Side-chain substitutions in an antibody Fv directed at a PTS EIIA component

The target is the ascorbate-specific PTS system EIIA component from Faecalicoccus: MGDCLFDSNTIQVMDHIDSLSEGIELGAKLLLDNGYTESSYSAALLRNFEEYGSKFMVSPFIILPHARPEQGVLKSGISIILLQQSFYYRECNEPIRLIVILAAQDSKTHLRYLKTLSEIFMNEQKLKRILSSHTKEQLYMELTDC

The starting Fv, with VH and VL each numbered sequentially: VH: QVQLQESGPGLVKPSETLSLTCTVSGFEVISAPLHWVRQAPGKGLEWLGVILLFGYAIYNTPFTSRLTISVDTSKNQFSLKLSSVTAADTAVYYCARSEPDEDFHWGQGTLVTVSS VL: EIVLTQSPDFQSVTPKEKVTITCRASQSVGSSLHWYQQKPDQSPKLLIKHASTLQSGIPSRFSGSGSGTDFTLTINSLEAEDAATYYCQQDRSFRLTFGQGTKLEIK

The two are predicted to dock like this:
Amino acid sequence: MGDCLFDSNTIQVMDHIDSLSEGIELGAKLLLDNGYTESSYSAALLRNFEEYGSKFMVSPFIILPHARPEQGVLKSGISIILLQQSFYYRECNEPIRLIVILAAQDSKTHLRYLKTLSEIFMNEQKLKRILSSHTKEQLYMELTDC
Amino acid sequence: QVQLQESGPGLVKPSETLSLTCTVSGFEVISAPLHWVRQAPGKGLEWLGVILLFGYAIYNTPFTSRLTISVDTSKNQFSLKLSSVTAADTAVYYCARSEPDEDFHWGQGTLVTVSS
Amino acid sequence: EIVLTQSPDFQSVTPKEKVTITCRASQSVGSSLHWYQQKPDQSPKLLIKHASTLQSGIPSRFSGSGSGTDFTLTINSLEAEDAATYYCQQDRSFRLTFGQGTKLEIK
């Protein structure tokens, strides 16, 4: 068992969403309910999304909302929501299937999370298996397949 | 502390490929979206494209067939390749960093002349 | 593509006068509109970010206003050193666009 940055309690698979704000709210709630963040962090994420929108889209299928640590990070963690049905963001015309929310206590931790996520998501075969997951147990296994 | 520096040949022959590198310091190339912008002599600013955190590039429509932007995480650099250049590609080329909630940071720019 | 149209393209102005430059976006950019100053043979310099936030080191005679599609850069008492070309730029998404520029000259 290697060091894993993922917590199965902050991972969820959903059928669809009606808006990106809904998805971000759900991902933020997973972090809040499991002691990673305060409610002020959830509010900061939604404000940042309203202001910056598609600028949080970091690759095909993936949006990566985040806010500054002083806006309410208690301990470092990641939430992931996988959508079974793609959500199309009007401005980008790119499907969104993964909503990945980072809560990092500092810049070093933030960068470490980005490096780990890049190793996972830049691997085409791994990303394909992640996107094909149907349960949070399958998704967790693919994310932590060390 | 954030710095971006363009480098590459100042002279490129027509029909060849223009190659530039942006070396960054004060941040890691995987931590922010990274852009190329150019300005032809006496003309306005023209956005060329961006490379996002996981290596995904978005190009301005006129350049989609000629432009490649890539990242080298081991060297903390990102690069531009523009193929089949003509005199119209003579410009000062800038690299730049953006983040959703932070200032846009520009490099100093480098002039590339396309001439026989 | 979000097209930014500046007005005017060129203006010759007397020192101490108020100058107004407009930028109109073809669709809403919210507050994601920024203003740059570029003097001959220099890199663009950020003046105003997010429509109205004056950058550190920029004289208080510069101000910005607007949201959505209509934006204004104002120079309240023009100085000789303000002769330059001014650009608006939007970054509502990762596809950036720039206005065509407004050149200011001193009479």

All structures and binding outcomes described here come from computation, and none has been measured.

With VH Phe54 changed to Ser, the binder is expected to bind less tightly than the starting design, which remains the reference. In CDR-H2, the phenyl ring lies against target Val58, Ser59, Leu117, Ser118 and Phe121. Serine hydrogen-bonds to the backbone of target Val58, which apparently cannot compensate for uncovering this largely hydrophobic patch.

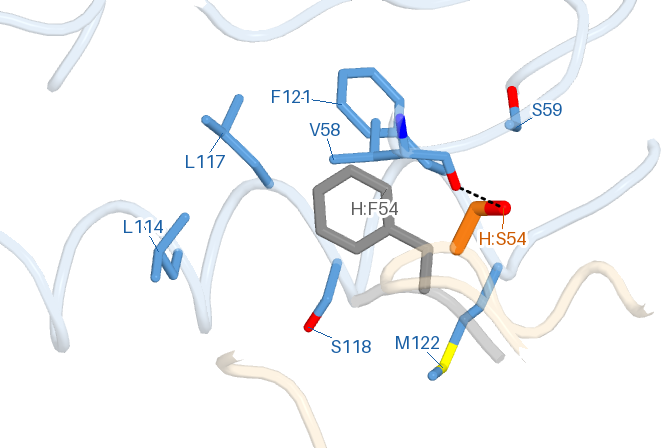
VH Phe54 to Ser, with the old side chain gray, the new one orange and target residues, including Val58, Leu117 and Phe121, blue. Here and below, any dashes link polar atoms that lie close in one sampled model; the text goes by what most predictions agree on, which may be fewer bonds.

The mutant with VH Asp101 to Tyr and VL Phe94 to Tyr should bind about as avidly as the reference. In CDR-H3, Tyr101 keeps the contact with target Tyr52 and adds packing and a hydrogen bond with target Asn48. In CDR-L3, Tyr94 bonds to the backbone of target Lys55 but leaves target Met57. Gains and losses may cancel, and neither substitution is kept.

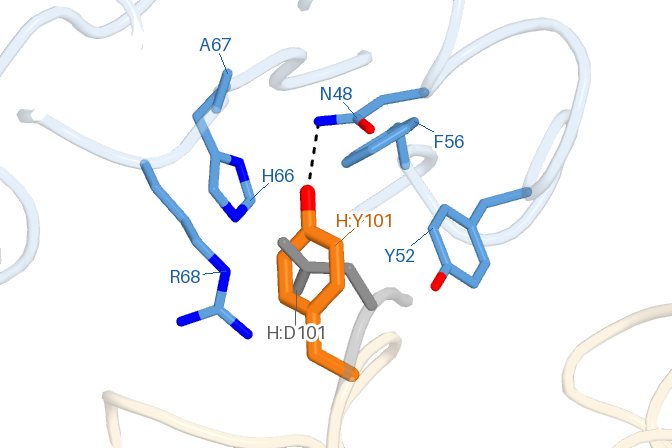
VH Asp101 to Tyr, beside target Asn48, Tyr52 and Arg68.

Changing VH Phe54 to Tyr and VH Pro100 to Arg leaves predicted affinity essentially unaltered. VH Tyr54 preserves most of the aromatic packing and hydrogen-bonds to the target backbone at Val58 and Leu114. In CDR-H3, Arg100 gives up target Lys55 and forms hydrogen bonds with target Tyr52 and His66. The added bonds bring no evident net benefit, and the reference stands.

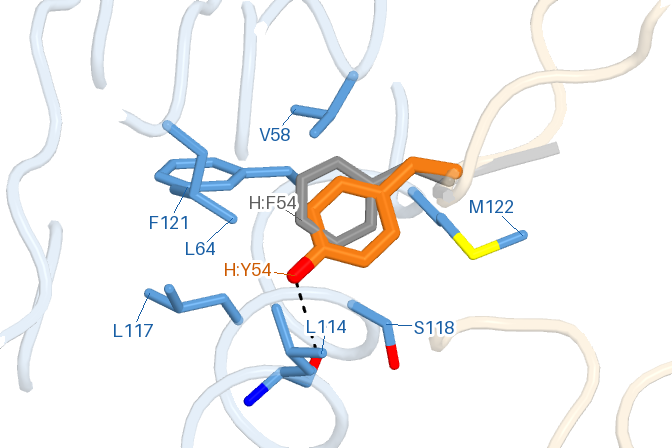
VH Phe54 to Tyr, among target Val58, Leu114, Phe121 and Met122.

All told, the mutant combining VH Asp101 to Met with VL Ser93 to Thr is predicted to bind more strongly. Where the aspartate rests only on target Tyr52, methionine also reaches Asn48, and its backbone hydrogen-bonds to target Arg68. VL residue 93 only grazes the target before and after. An uncharged, flexible chain beside the aromatic ring is a plausible explanation, although neither substitution is tested alone. This mutant becomes the reference.

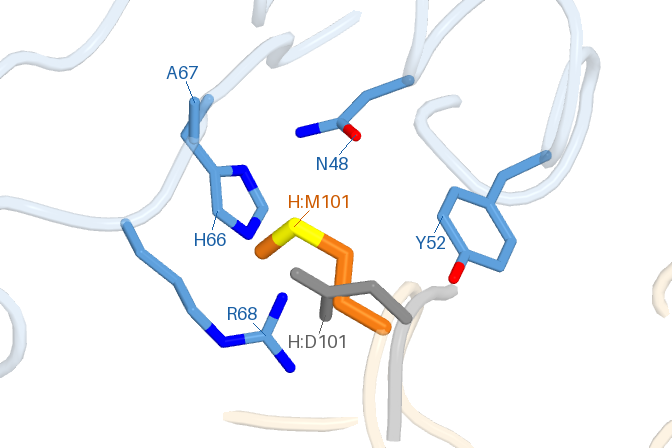
VH Asp101 to Met, near target Asn48, Tyr52 and Arg68.

If VH Leu53 became Phe and VH Phe54 became Asn, binding would probably be severely compromised. VH Phe53 keeps target Val58, leaves Leu114 and takes over Leu117, Ser118 and Phe121, while VH Asn54 packs only against target Met122. A ring supplied from the neighbouring position thus seems a poor replacement for the original. The pair is discarded.

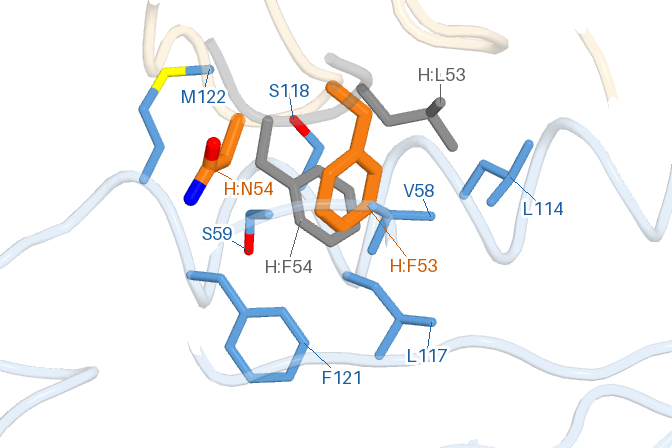
VH Leu53 to Phe and Phe54 to Asn, with target Val58, Leu117, Phe121 and Met122.

With VL Arg92 to Leu and VL Thr93 to Tyr, the binder is expected to bind about as tightly as the reference. The arginine's salt bridge to target Glu91 disappears, but the leucine backbone bonds to target Ser54 and the tyrosine settles against target Cys92. This looks like an even exchange in CDR-L3, and it is not adopted.

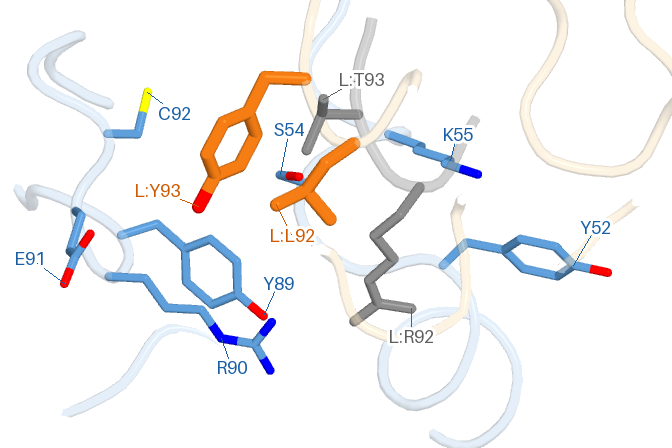
VL Arg92 to Leu and Thr93 to Tyr, facing target Ser54, Glu91 and Cys92.

The binder with VH Phe54 to Ile and VH Glu102 to Val should bind less avidly than the reference. Isoleucine still meets target Val58, Ser118 and Phe121 and adds Met122, but loses Ser59 and Leu117. The glutamate only brushes target Arg68, and valine finds no lasting partner. A branched chain may cover the patch less well than a ring, though the two effects cannot be separated. Both substitutions are dropped.

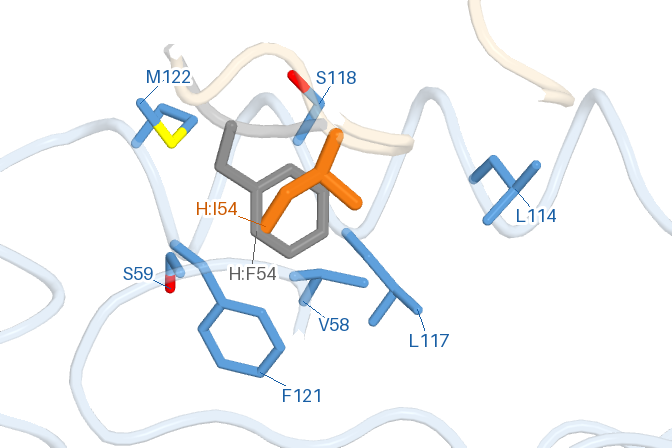
VH Phe54 to Ile, with target Val58, Leu117, Ser118 and Phe121.

Together, VH Pro100 to Ala and VL Asp91 to Ser decrease the computed affinity. The proline contacts target Tyr52, Lys55 and Phe56, whereas alanine reaches only Tyr52. Serine replaces the aspartate's salt bridge to target Lys55 with a backbone hydrogen bond, and VH Met101 loses its packing on target Tyr52 and its bond to Arg68. Reduced packing, lost charge pairing or both may be responsible, and the reference is retained.

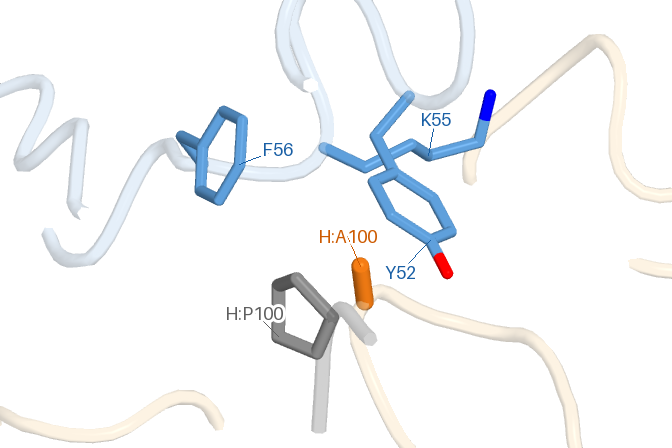
VH Pro100 to Ala, beside target Tyr52, Lys55 and Phe56.

Overall, the mutant with VH Leu53 to Ile and VL Phe94 to Met is modelled to bind much as the reference does. Isoleucine holds target Val58 but releases Leu114, and methionine holds target Lys55 but releases Met57. Both lost contacts appear dispensable here, and neither substitution is carried forward.

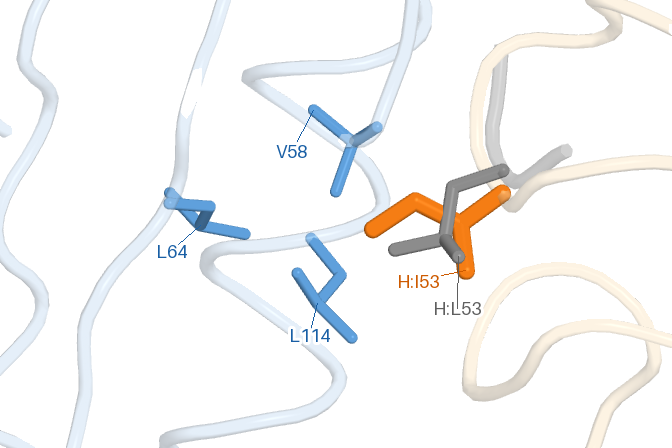
VH Leu53 to Ile, near target Val58, Leu64 and Leu114.

If VL Phe94 alone became Glu, binding would probably be little affected. The ring's packing against target Lys55 and Met57 gives way to a glancing contact with Lys55, with no salt bridge. Elsewhere, VH Phe54 reaches target Ile62 and VH Tyr56 hydrogen-bonds to target Glu94. Either these compensate or the lost ring contributes little. The reference stays.

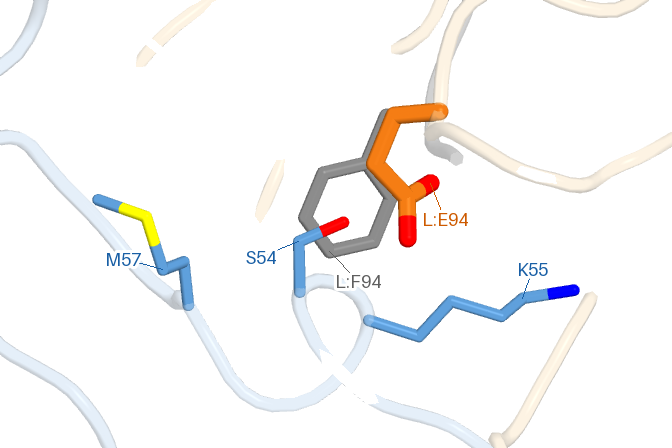
VL Phe94 to Glu, with target Ser54, Lys55 and Met57.

With VL Ser31 changed to Arg, the binder is expected to bind about as tightly as before. Neither residue makes a persistent target contact from this CDR-L1 position, so the added charge presumably has nothing to pair with. The serine is retained.

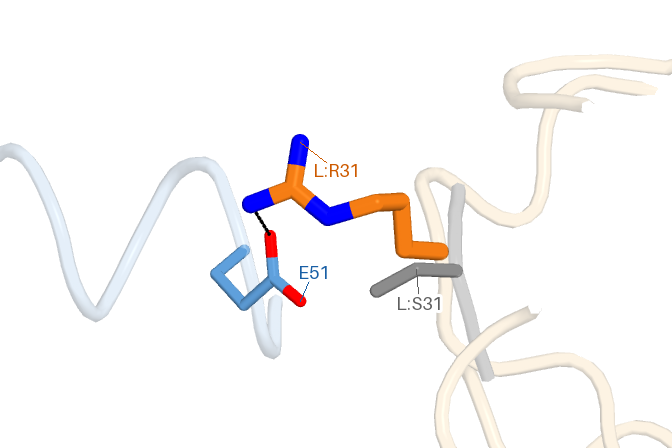
VL Ser31 to Arg, shown with target Glu51.

The binder with VH Pro33 to Gln should bind more avidly than the reference. In CDR-H1, proline has no stable contact with the target, whereas glutamine packs against target Lys55 and hydrogen-bonds to the backbone of Ser54 and Met57. An amide can both donate and accept hydrogen bonds, which probably suits this exposed main chain. VH Phe54 also gains a backbone bond with target Val58, and VH Glu102 a salt bridge with target Arg68. This mutant is the new reference.

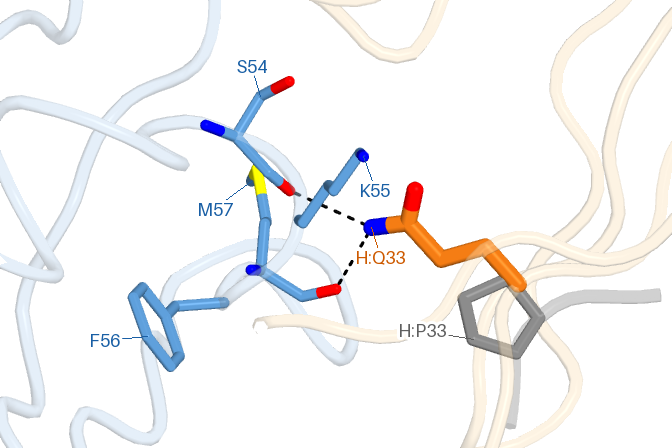
VH Pro33 to Gln, alongside target Ser54, Lys55 and Met57.

Changing VH Gln33 to Arg and VL Ser32 to Gly lowers the predicted affinity. Arginine bonds to the target backbone at Lys55 and Met57, but lacks the glutamine's bond to Ser54 and its packing on Lys55. Glycine removes a hydrogen bond to the backbone of target Glu51, and VH Phe54 loses its backbone bond with target Val58. Either substitution could disturb the fit, and neither is kept.

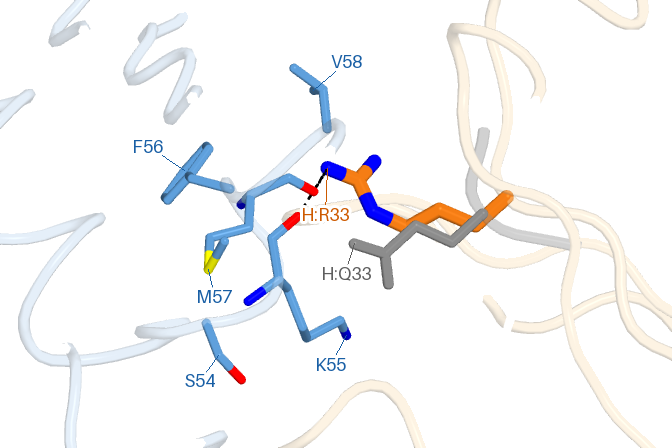
VH Gln33 to Arg, alongside target Ser54, Lys55, Met57 and Val58.

All told, the mutant with VH Leu53 to Asp and VH Pro100 to Arg is predicted to bind far more weakly. Aspartate loses target Leu114 and sets a charge against nonpolar Val58, while arginine trades target Lys55 for Tyr52. VH Gln33 loses its bonds to the target backbone. Since VH Arg100 is tolerated in an earlier pairing, the cost of burying a carboxylate is the likelier cause, although that pairing lacks VH Gln33. The reference is unchanged.

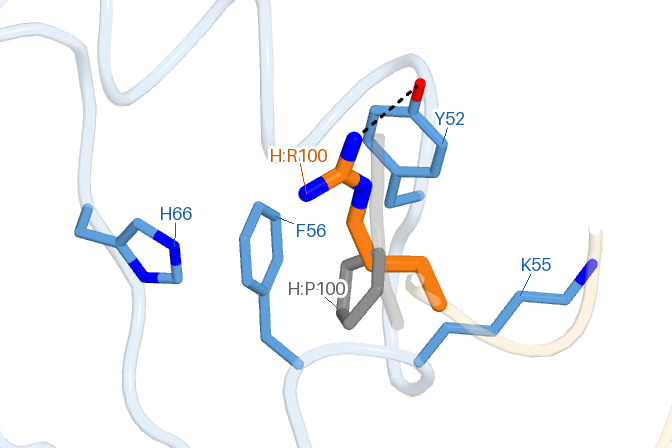
VH Pro100 to Arg, with the old binder laid onto the new pose, near target Tyr52, Lys55, Phe56 and His66.

If VH Leu53 became Pro and VL Phe94 became Leu, binding would probably be improved. Proline keeps target Val58 and gives up Leu114. In the current reference, VL Phe94 touches target Met57 and Cys92 and bonds through its backbone to Ser54; leucine keeps Cys92 and instead pairs backbone to backbone with target Glu91. VH Glu28 loses a salt bridge to target Lys115, and VL Ser32 its bond to target Glu51. The contacts alone do not explain the gain, though proline may stiffen CDR-H2. Both substitutions are kept.

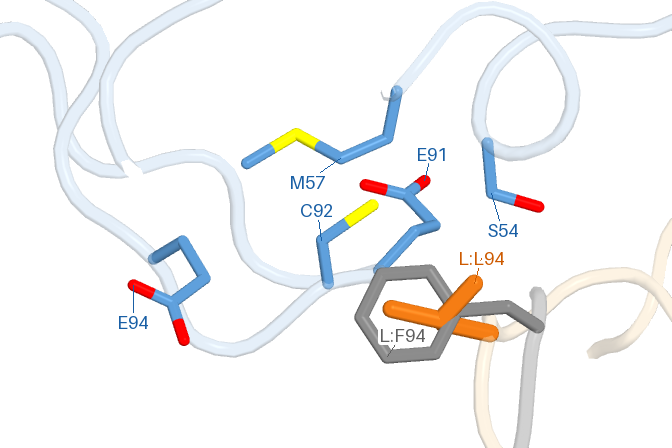
VL Phe94 to Leu, among target Ser54, Met57, Glu91 and Cys92.

This last mutant is the best overall, with a confidently modelled interface and predicted binding far better than at the start. It carries VH Pro33 to Gln, Leu53 to Pro and Asp101 to Met, with VL Ser93 to Thr and Phe94 to Leu.

Its sequence: VH: QVQLQESGPGLVKPSETLSLTCTVSGFEVISAQLHWVRQAPGKGLEWLGVILPFGYAIYNTPFTSRLTISVDTSKNQFSLKLSSVTAADTAVYYCARSEPMEDFHWGQGTLVTVSS VL: EIVLTQSPDFQSVTPKEKVTITCRASQSVGSSLHWYQQKPDQSPKLLIKHASTLQSGIPSRFSGSGSGTDFTLTINSLEAEDAATYYCQQDRTLRLTFGQGTKLEIK

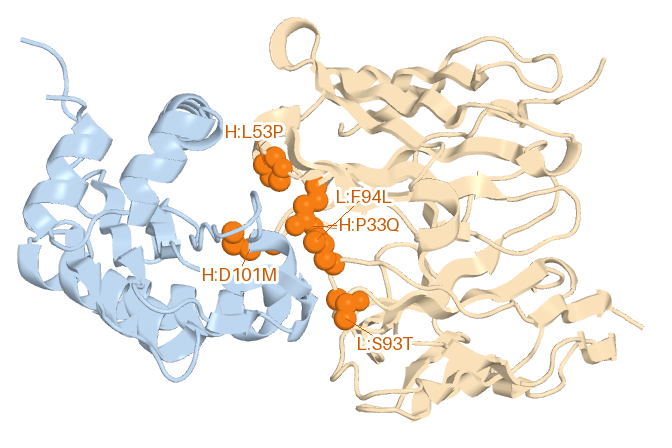
The whole final complex, with the target pale blue, the binder pale orange and the side chains that differ from the start as orange spheres.

Against this target, the predictions favor an aromatic ring at VH 54 over target Val58, Leu117 and Phe121, with a compact nonpolar neighbour at VH 53. They favor glutamine at VH 33 to bond with the target backbone at Ser54 and Met57. On the evidence of paired substitutions, they also favor VH Pro100 and Met101 around target Tyr52, and an acidic VL 91 opposite target Lys55. VL 31 and VL 92 to 94 appear more permissive, with leucine at VL 94 favored in company with VH Pro53. The changes to avoid are a nonaromatic residue at VH 54 and, less certainly because each comes with a second substitution, aspartate at VH 53, arginine at VH 33, and smaller side chains at VH 100, VL 32 and VL 91.